The surface that this nanobody covers on its target, a DUF2513 domain-containing protein from Aeromonas, is made of a helical stretch rich in hydrophobic side chains, neighbouring strands that carry both aromatic and polar residues, and the loops around them.

The target sequence is: MKRDEVLVWEILLDTEGCESVQYEIFIESYRDKGAEVIKHHLELMEESGLVKCTQASLFDLIYDGKQGVSFFIELTSKGHDTLAEGRRSIFNKAAKHVLPMGKNVINSLISAVITNALSTPPI

The starting nanobody is: QLQLVESGGGLVQAGGSLRLSCTASGSTNSMGWFRQGPGKEREFVAYINWNGDYTYYADSVKGRFTISRDNAKNTLYLQMNSLKSEDTAVYYCAAERMEGHRATAVWGKGTRVTVSS

Predicted starting complex, target first:
């Protein structure tokens, strides 16, 4: 499965923006990516130390013999730092431009930050 | 300790409506309704996340039941319309409680709904 660094960034942003302490993701419907894609990226993010994932207990009762379809997500310190690094990278690049940056430039900056975060072991 | 108290159950004729309420003694995360009919195992009815932007329903109740919540009152609701005899059950409120790295379910005592034909 190809890694989607923009998806990882979006999960970090959505998690940071949640009013609740833990953000709940329903893997079957989240951003229309499909359950296997979302589950895989959550696993990568937890393995890399960007987030802590807790399986919801109520959904265990819905799915006979299966893992739940939703997870509660918290940012770790590395997750917060990764968001800060990404924002700093975008800001620094934008400060040197006369015109607004295109989506491809922004996504390239995000991809580099996320690729590094996924390759660095958790502290 | 988090406590959940259901109310609003009763006897209603088929085709009728009821609204169940569940008041939590404190803040919760996601909440849901479950039910247990006579001689049946407890089954899922409806689920709502903390801010209400995601809801999920059992196929048997879609289009007839609506889950909602009022976080200012720590109260969960289930609006039940077009009731059928098959909806006869004890209805249980449930909530996710986060303790450390583990989510656990907290359950109410239930409220009885009887749908007469």
């Amino acid at each position: 499965m190809k890694r989607d660094e923009v998806l990882v960034w979006e999960i970090l942003l959505d998690t940071e923006g949640c009013e609740s302490v833990q953000y709940e993701i329903f893997i079957e419907s989240y951003r229309d990516k499909g359950a296997e894609v979302i589950k895989h990226h959550l696993e990568l993010m937890e393995e890399s130390g960007l987030v802590k994932c807790t399986q919801a207990s109520l959904f265990d009762l819905i799915y006979d013999g299966k893992q739940g379809v939703s997870f509660f997500i918290e940012l770790t310190s590395k997750g917060h730092d990764t968001l800060a690094e990404g924002r700093r990278s975008i800001f620094n690049k934008a400060a040197k431009h006369v015109l607004p940056m295109g989506k491809n430039v922004i996504n390239s900056l995000i991809s580099a930050v996320i690729t590094n975060a996924l390759s660095t072991p958790p502290i | 300790q988090l406590q959940l108290v259901e109310s609003g159950g009763g006897l209603v004729q088929a085709g009728g409506s009821l609204r169940l309420s569940c008041t939590a003694s404190g803040s919760t995360n996601s909440m849901g309704w479950f039910r247990q009919g006579p001689g049946k195992e407890r089954e899922f009815v409806a689920y709502i996340n903390w801010n209400g932007d995601y809801t999920y329903y059992a196929d048997s109740v879609k289009g007839r039941f609506t889950i909602s919540r009022d976080n200012a009152k720590n109260t969960l609701y289930l609006q039940m319309n077009s009731l059928k005899s098959e909806d006869t059950a004890v209805y249980y409120c449930a909530a996710e409680r986060m303790e450390g790295h583990r989510a656990t379910a907290v359950w109410g005592k239930g409220t009885r709904v009887t749908v007469s034909s």

Residues are numbered sequentially along each chain, without an antibody numbering scheme. Every structure and every effect on binding here is computed, and none has been tested by experiment. Each step makes one mutation in the best design so far and ranks the variant against it.

The binder's Tyr47 hydrogen-bonds to the target's Glu24 and rests against Glu24, Phe26, Leu58 and Phe59. What does Tyr47 to Phe do to target engagement? Engagement is predicted to be much weaker, with no reliable placement of the binder, so Tyr47 stays. Phenylalanine keeps the ring and lacks only the hydroxyl, which suggests that the bond to Glu24 matters.

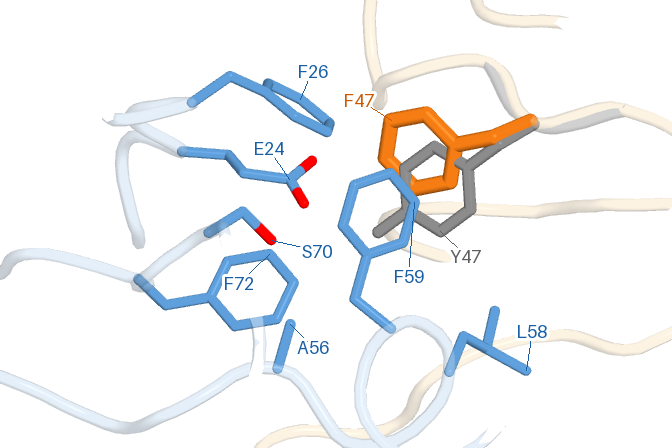
Tyr47 to Phe is laid onto the earlier design's pose, with the old side chain gray, the new one orange, and target residues including Glu24, Phe26 and Leu58 blue. In every panel, a dashed line is a polar contact in that particular model; the discussion ignores those that don't recur across predictions.

The binder's Trp50 lies against Glu19 and Ser20 of the target. In short, what is the expected effect of Trp50 to His? It is expected to diminish binding, and the binder's position becomes uncertain. The smaller, more polar ring may cover this patch less well.

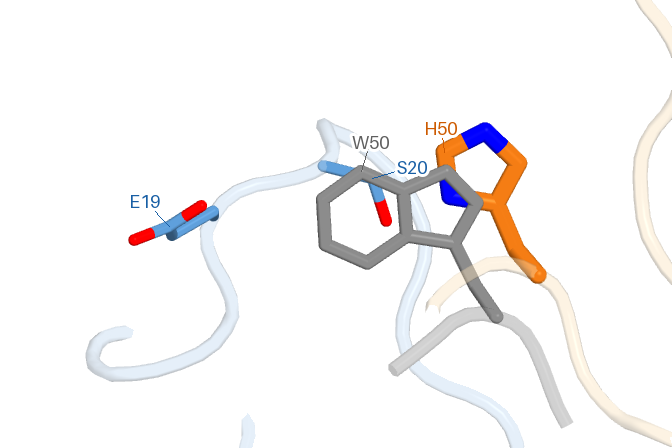
Trp50 to His is shown beside the target's Glu19 and Ser20.

Ser30 of the binder also hydrogen-bonds to the target's Glu24. How does complex formation fare with Ser30 to Tyr? It is predicted to be strongly disfavoured, and no convincing complex emerges. Tyrosine carries its hydroxyl much farther from the backbone, so it probably misses the bond and crowds the site.

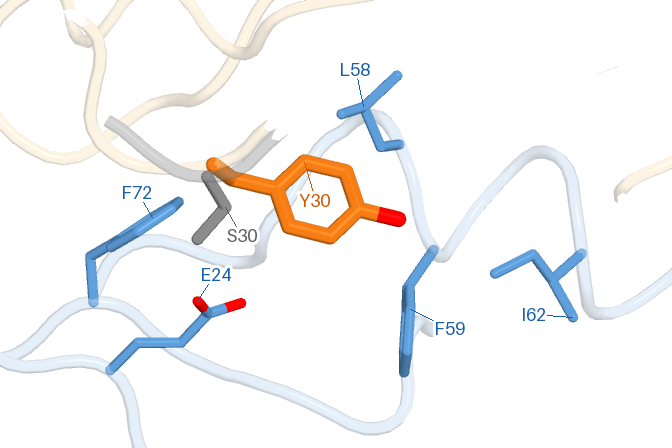
Ser30 to Tyr is laid onto the earlier design's pose near the target's Glu24, Leu58 and Phe72.

The binder's Met98 touches Gln22, Thr54 and Phe72 of the target. Should Met98 to Val be considered a downgrade? No, it is a predicted upgrade, and it becomes the best design so far. Valine keeps Gln22 and Phe72 but gives up Thr54. Elsewhere, the binder's Asn29 gains a hydrogen bond to the backbone of the target's Gln22, while its Tyr47 and Asn49 reach the target's Ile62 and Phe26, respectively. A shorter, less flexible side chain may let the binder settle closer.

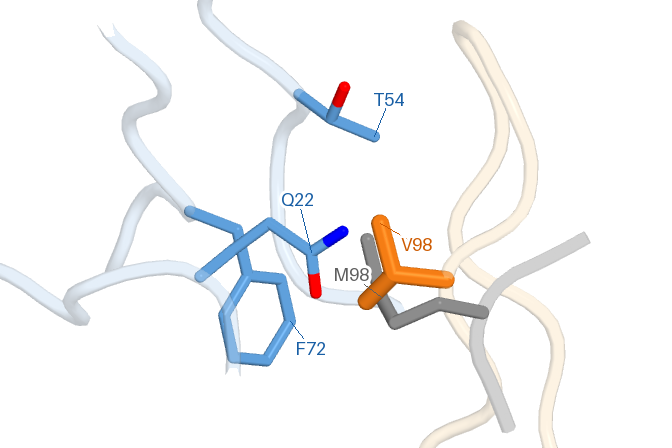
Met98 to Val is shown with the target's Gln22, Thr54 and Phe72.

With Val98 carried forward, the binder's Tyr54 leans on the target's Phe26. Does Tyr54 to Phe bring stronger binding? No, predicted binding weakens sharply, and the bound arrangement is left in doubt. The hydroxyl has no modelled hydrogen bond to the target, so the contacts do not explain this loss.

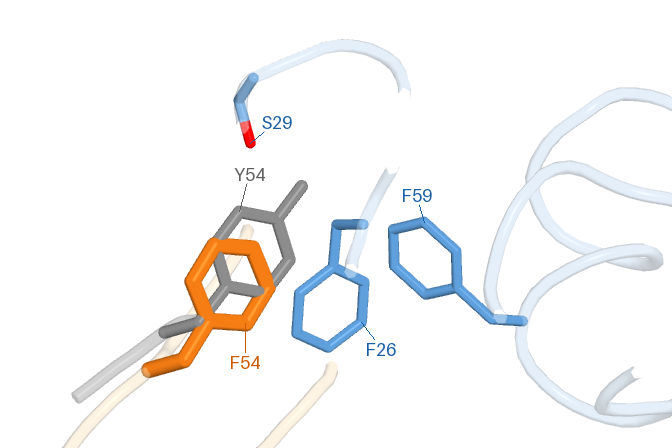
Tyr54 to Phe is shown with the target's Phe26, Ser29 and Phe59.

The binder's Tyr56 touches the target's Ile62 and Tyr63, and hydrogen-bonds to the latter. Is binding increased, decreased or unchanged by Tyr56 to Met? Computed binding is greatly decreased, with no trustworthy geometry. Methionine has neither the flat ring nor the hydroxyl, and either loss could be responsible.

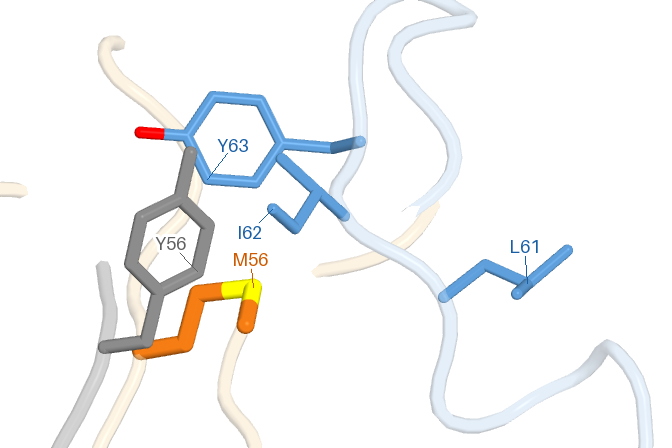
Tyr56 to Met is shown near the target's Leu61, Ile62 and Tyr63.

The binder's Glu96 hydrogen-bonds to the target's backbone at Ser57 and Leu58 and to the Ser57 side chain, and it also touches Ala56 and Phe72. What follows for target engagement from Glu96 to Leu? Far weaker engagement is predicted, without a settled binding mode. Ser57 and Leu58 begin a helical stretch, where exposed backbone NH groups typically welcome a carboxylate. Leucine presumably leaves them without a partner.

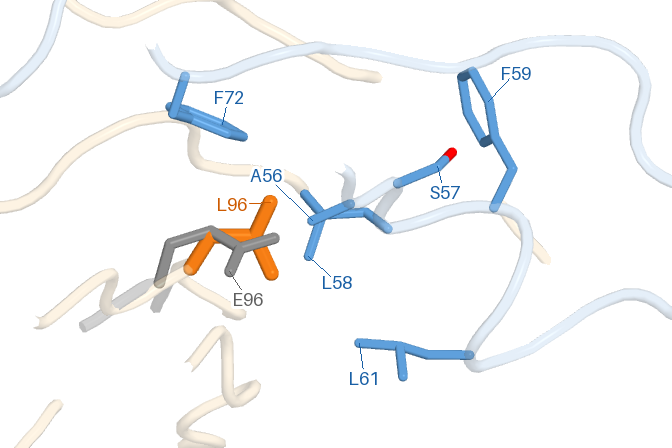
Glu96 to Leu is shown with the target's Ala56, Ser57, Leu58 and Phe72.

Glu96 therefore remains, bonded to the target's Ser57 and Leu58. What effect should we expect from Glu96 to His? Binding is expected to diminish greatly, and the new contacts cannot be read with confidence. Histidine can form hydrogen bonds, but its bulky, mostly neutral ring is probably a poor substitute for a carboxylate.

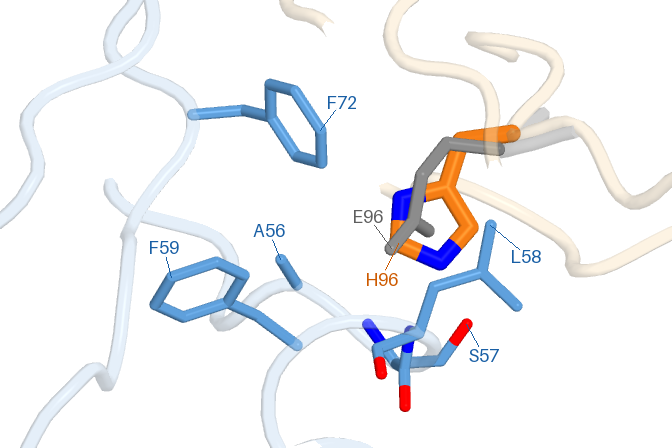
Glu96 to His is laid onto the earlier design's pose beside the target's Ser57, Leu58 and Phe72.

In the best design so far, the binder's Trp50 rests on the target's loop residues Ser20 and Val21. What does Trp50 to Leu mean for complex formation? It is predicted to be heavily disfavoured, with no clear fit to the target. Together with the histidine result, this suggests that the loop prefers a broad aromatic side chain, and that hydrophobicity alone is insufficient.

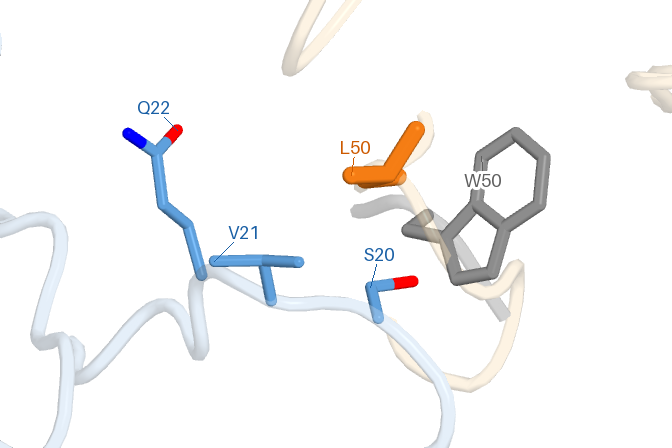
Trp50 to Leu is shown with the target's Ser20, Val21 and Gln22.

The binder's Ala94 meets the target's Leu58. Would Ala94 to Ile count as a downgrade? Yes, a large predicted downgrade, and the binder has no dependable position. Leu58 is already flanked by other binder side chains, so there may be room here for little more than a methyl group.

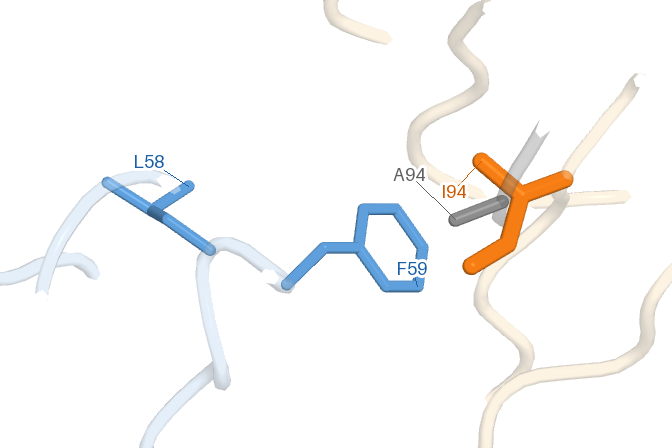
Ala94 to Ile is shown beside the target's Leu58 and Phe59.

We return to the binder's Glu96 and its hydrogen bonds to the target's Ser57 and Leu58. Does Glu96 to Val bind more strongly than the best design so far? No, modelled binding is much weaker and the complex is poorly defined. Valine's side chain cannot accept hydrogen bonds, so it likely shares leucine's difficulty.

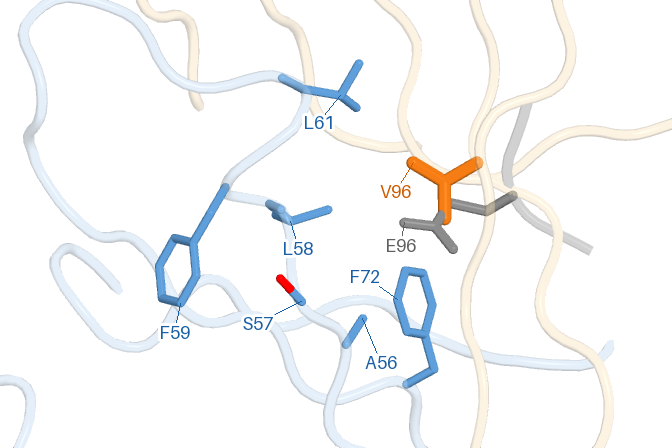
Glu96 to Val is shown with the target's Ala56, Ser57, Leu58 and Phe72.

The binder's Tyr47 now touches the target's Phe26, Leu58, Phe59 and Ile62 while bonding to Glu24. Does Tyr47 to Trp leave binding increased, decreased or unchanged? Predicted binding is steeply decreased, and no credible arrangement is found. The larger indole probably fits poorly and cannot put its NH where the hydroxyl sits.

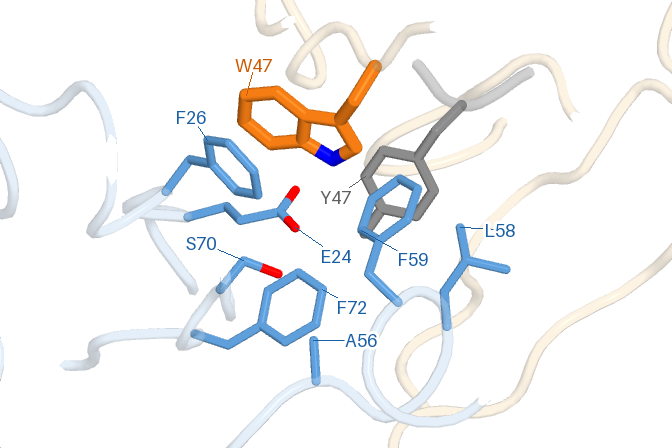
Tyr47 to Trp is shown among the target's Glu24, Phe26, Leu58 and Phe59.

The binder's Ala103 sits against the target's Phe72. How does target engagement respond to Ala103 to Arg? It is predicted to be much weaker, with the binder's orientation unresolved. A long, charged side chain may be hard to accommodate where a methyl group meets an aromatic ring.

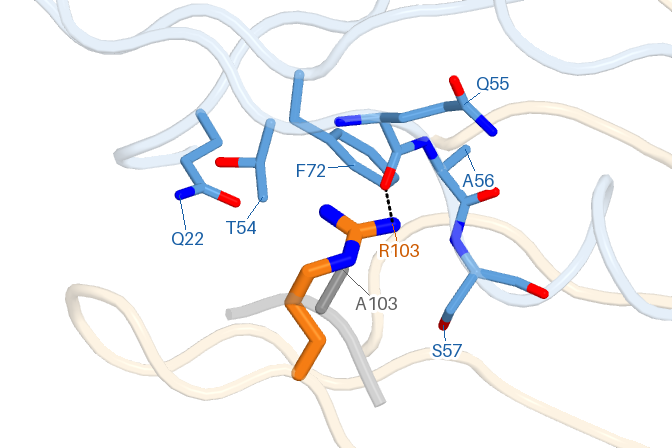
Ala103 to Arg is shown near the target's Thr54, Ala56 and Phe72.

The binder's Asn29 touches the target's Val21 and Phe72 and hydrogen-bonds to the backbone of Gln22. Briefly, what should Asn29 to Thr do to binding? It is expected to diminish binding severely, leaving no reliable interface to inspect. Threonine is polar too, but it is shorter and branched, and may be unable to reach that backbone.

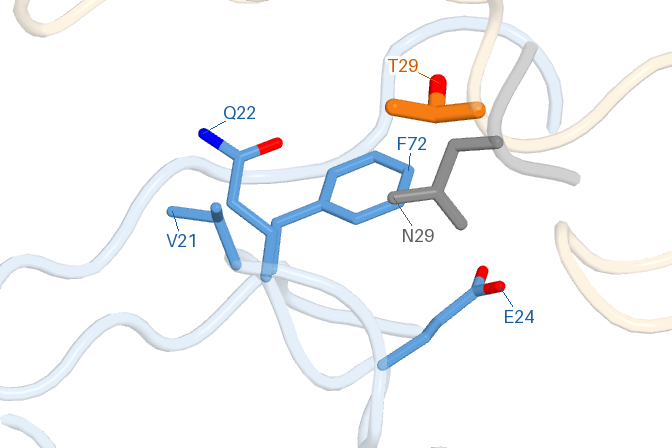
Asn29 to Thr is shown with the target's Val21, Gln22, Glu24 and Phe72.

Tyr47 of the binder still spans the target's Glu24 and the hydrophobic patch around Leu58. What is the outcome of Tyr47 to Met for complex formation? It is predicted to be strongly disfavoured, and the placement is doubtful. Taken with phenylalanine and tryptophan, methionine points to a site that needs tyrosine's particular combination of ring and hydroxyl.

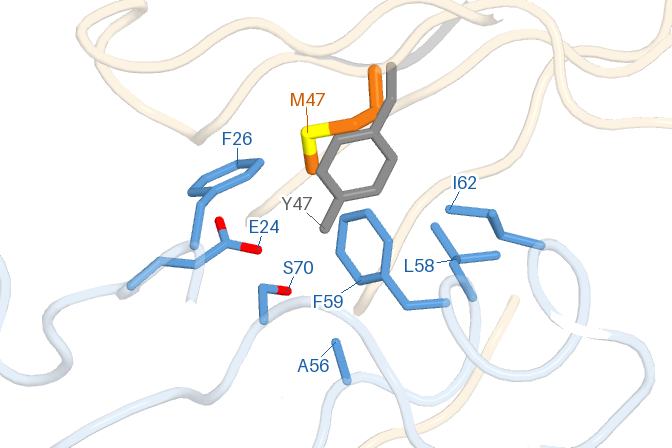
Tyr47 to Met is shown among the target's Glu24, Phe26, Leu58, Phe59 and Ile62.

The binder's Glu96 continues to bond to the target's Ser57 and Leu58 and to touch Ala56 and Phe72. Should we regard Glu96 to Asp as a downgrade? No, it is a large predicted upgrade, and this variant becomes the best design so far. Aspartate keeps the backbone hydrogen bonds and the contact with Phe72, but loses Ala56 and the bond to the Ser57 side chain. The binder's Ala103 picks up the target's Ala56, while its Ala105 loses a backbone hydrogen bond to Ser57 and a contact with Leu58.

The contacts alone do not explain the gain. One possibility is that the shorter side chain presents the same charge to the helix with less strain and less freedom to lose.

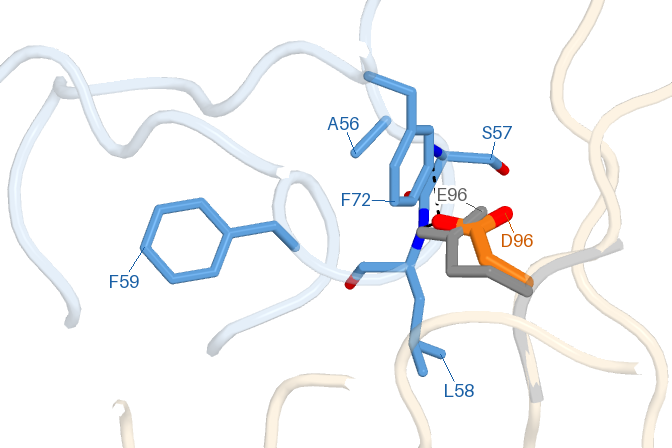
Glu96 to Asp is shown with the target's Ala56, Ser57, Leu58 and Phe72.

With Asp96 and Val98 both in place, the binder's Tyr54 touches the target's Phe26 and Phe59. Does Tyr54 to Phe strengthen binding in this setting? No, predicted binding is about the same, and Tyr54 is retained. Phenylalanine keeps the same aromatic partners. The same mutation is very costly at the earlier step with Glu96, so Asp96 may make the interface more tolerant.

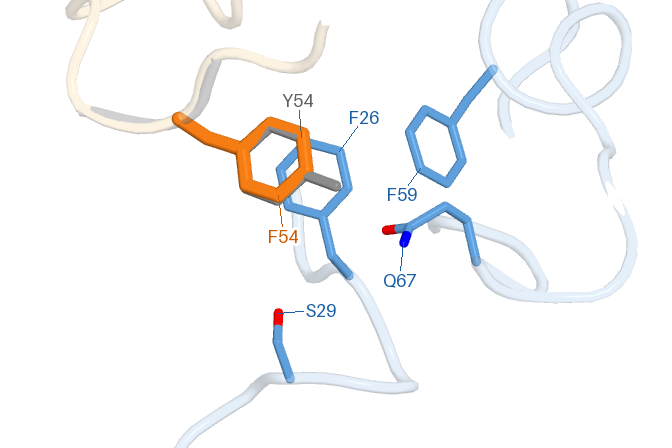
Tyr54 to Phe is shown with the target's Phe26, Ser29, Phe59 and Gln67.

The binder's Asp96 holds the target's backbone at Ser57 and Leu58 and touches Phe72. How would you classify binding after Asp96 to Asn: increased, decreased or unchanged? Computed binding is greatly decreased, with no well-defined complex. Asparagine is nearly the same shape but neutral, so the negative charge probably matters, as the leucine, histidine and valine variants also suggest.

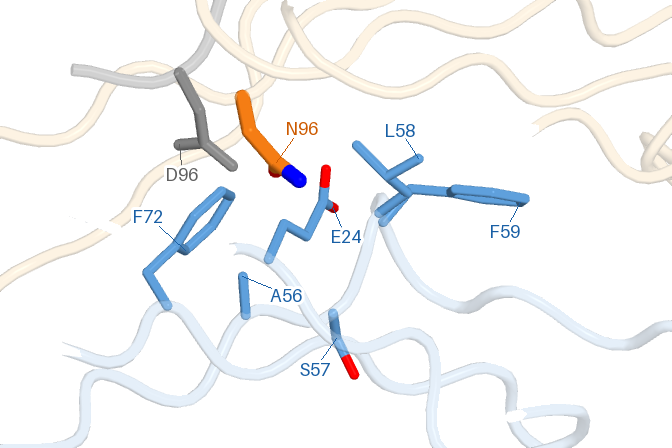
Asp96 to Asn is shown with the target's Glu24, Ser57, Leu58 and Phe72.

The binder's Trp50 still covers the target's Ser20 and Val21. What consequence does Trp50 to Tyr have for target engagement? Essentially no change is predicted, and Trp50 stays. Tyrosine covers the same residues, and the binder's Tyr56 gains a hydrogen bond to the target's Gln67. A large aromatic side chain seems sufficient, although the histidine and leucine variants lack Asp96, so the comparison is imperfect.

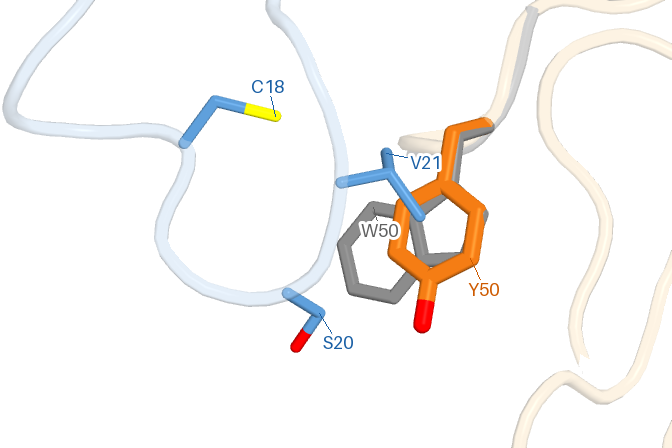
Trp50 to Tyr is shown beside the target's Cys18, Ser20 and Val21.

The best design overall carries Met98 to Val and Glu96 to Asp, and its predicted binding ranks far above that of the start. Its sequence is: QLQLVESGGGLVQAGGSLRLSCTASGSTNSMGWFRQGPGKEREFVAYINWNGDYTYYADSVKGRFTISRDNAKNTLYLQMNSLKSEDTAVYYCAADRVEGHRATAVWGKGTRVTVSS

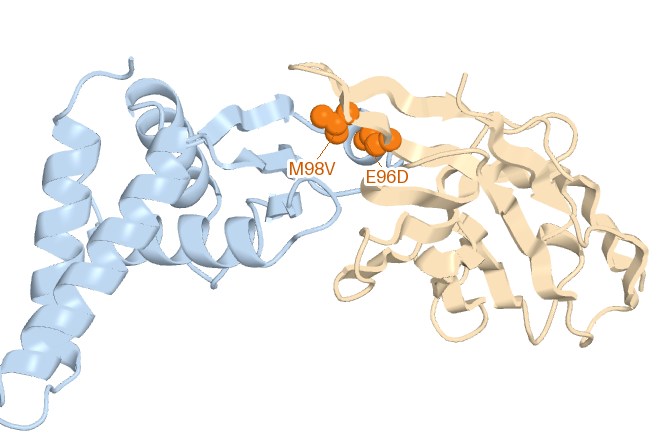
The whole final complex shows the target in pale blue and the binder in pale orange, with the side chains from Glu96 to Asp and Met98 to Val as orange spheres.

What, then, does this target want from a binder? The predictions favour a negative charge at binder position 96, preferably aspartate, facing the target's backbone at Ser57 and Leu58. They favour Tyr47 and Ser30 as hydrogen-bond partners for the target's Glu24, Asn29 for its Gln22, and a compact valine at position 98 against its Phe72. In the confidently modelled final complex, the binder's Phe34, Tyr47, Ala94 and Trp107 gather around the target's Leu58, although Phe34 and Trp107 are never varied.

Around this core, the predictions favour aromatic side chains on the binder: tryptophan or tyrosine at 50, tyrosine at 56, and tyrosine at 54, where phenylalanine serves about as well once Asp96 is present. They argue against removing the charge at 96, replacing Tyr47 even with another aromatic, shortening Asn29 to threonine, trading the rings at 50 or 56 for aliphatic chains, and putting bulky residues at the small positions 30, 94 and 103.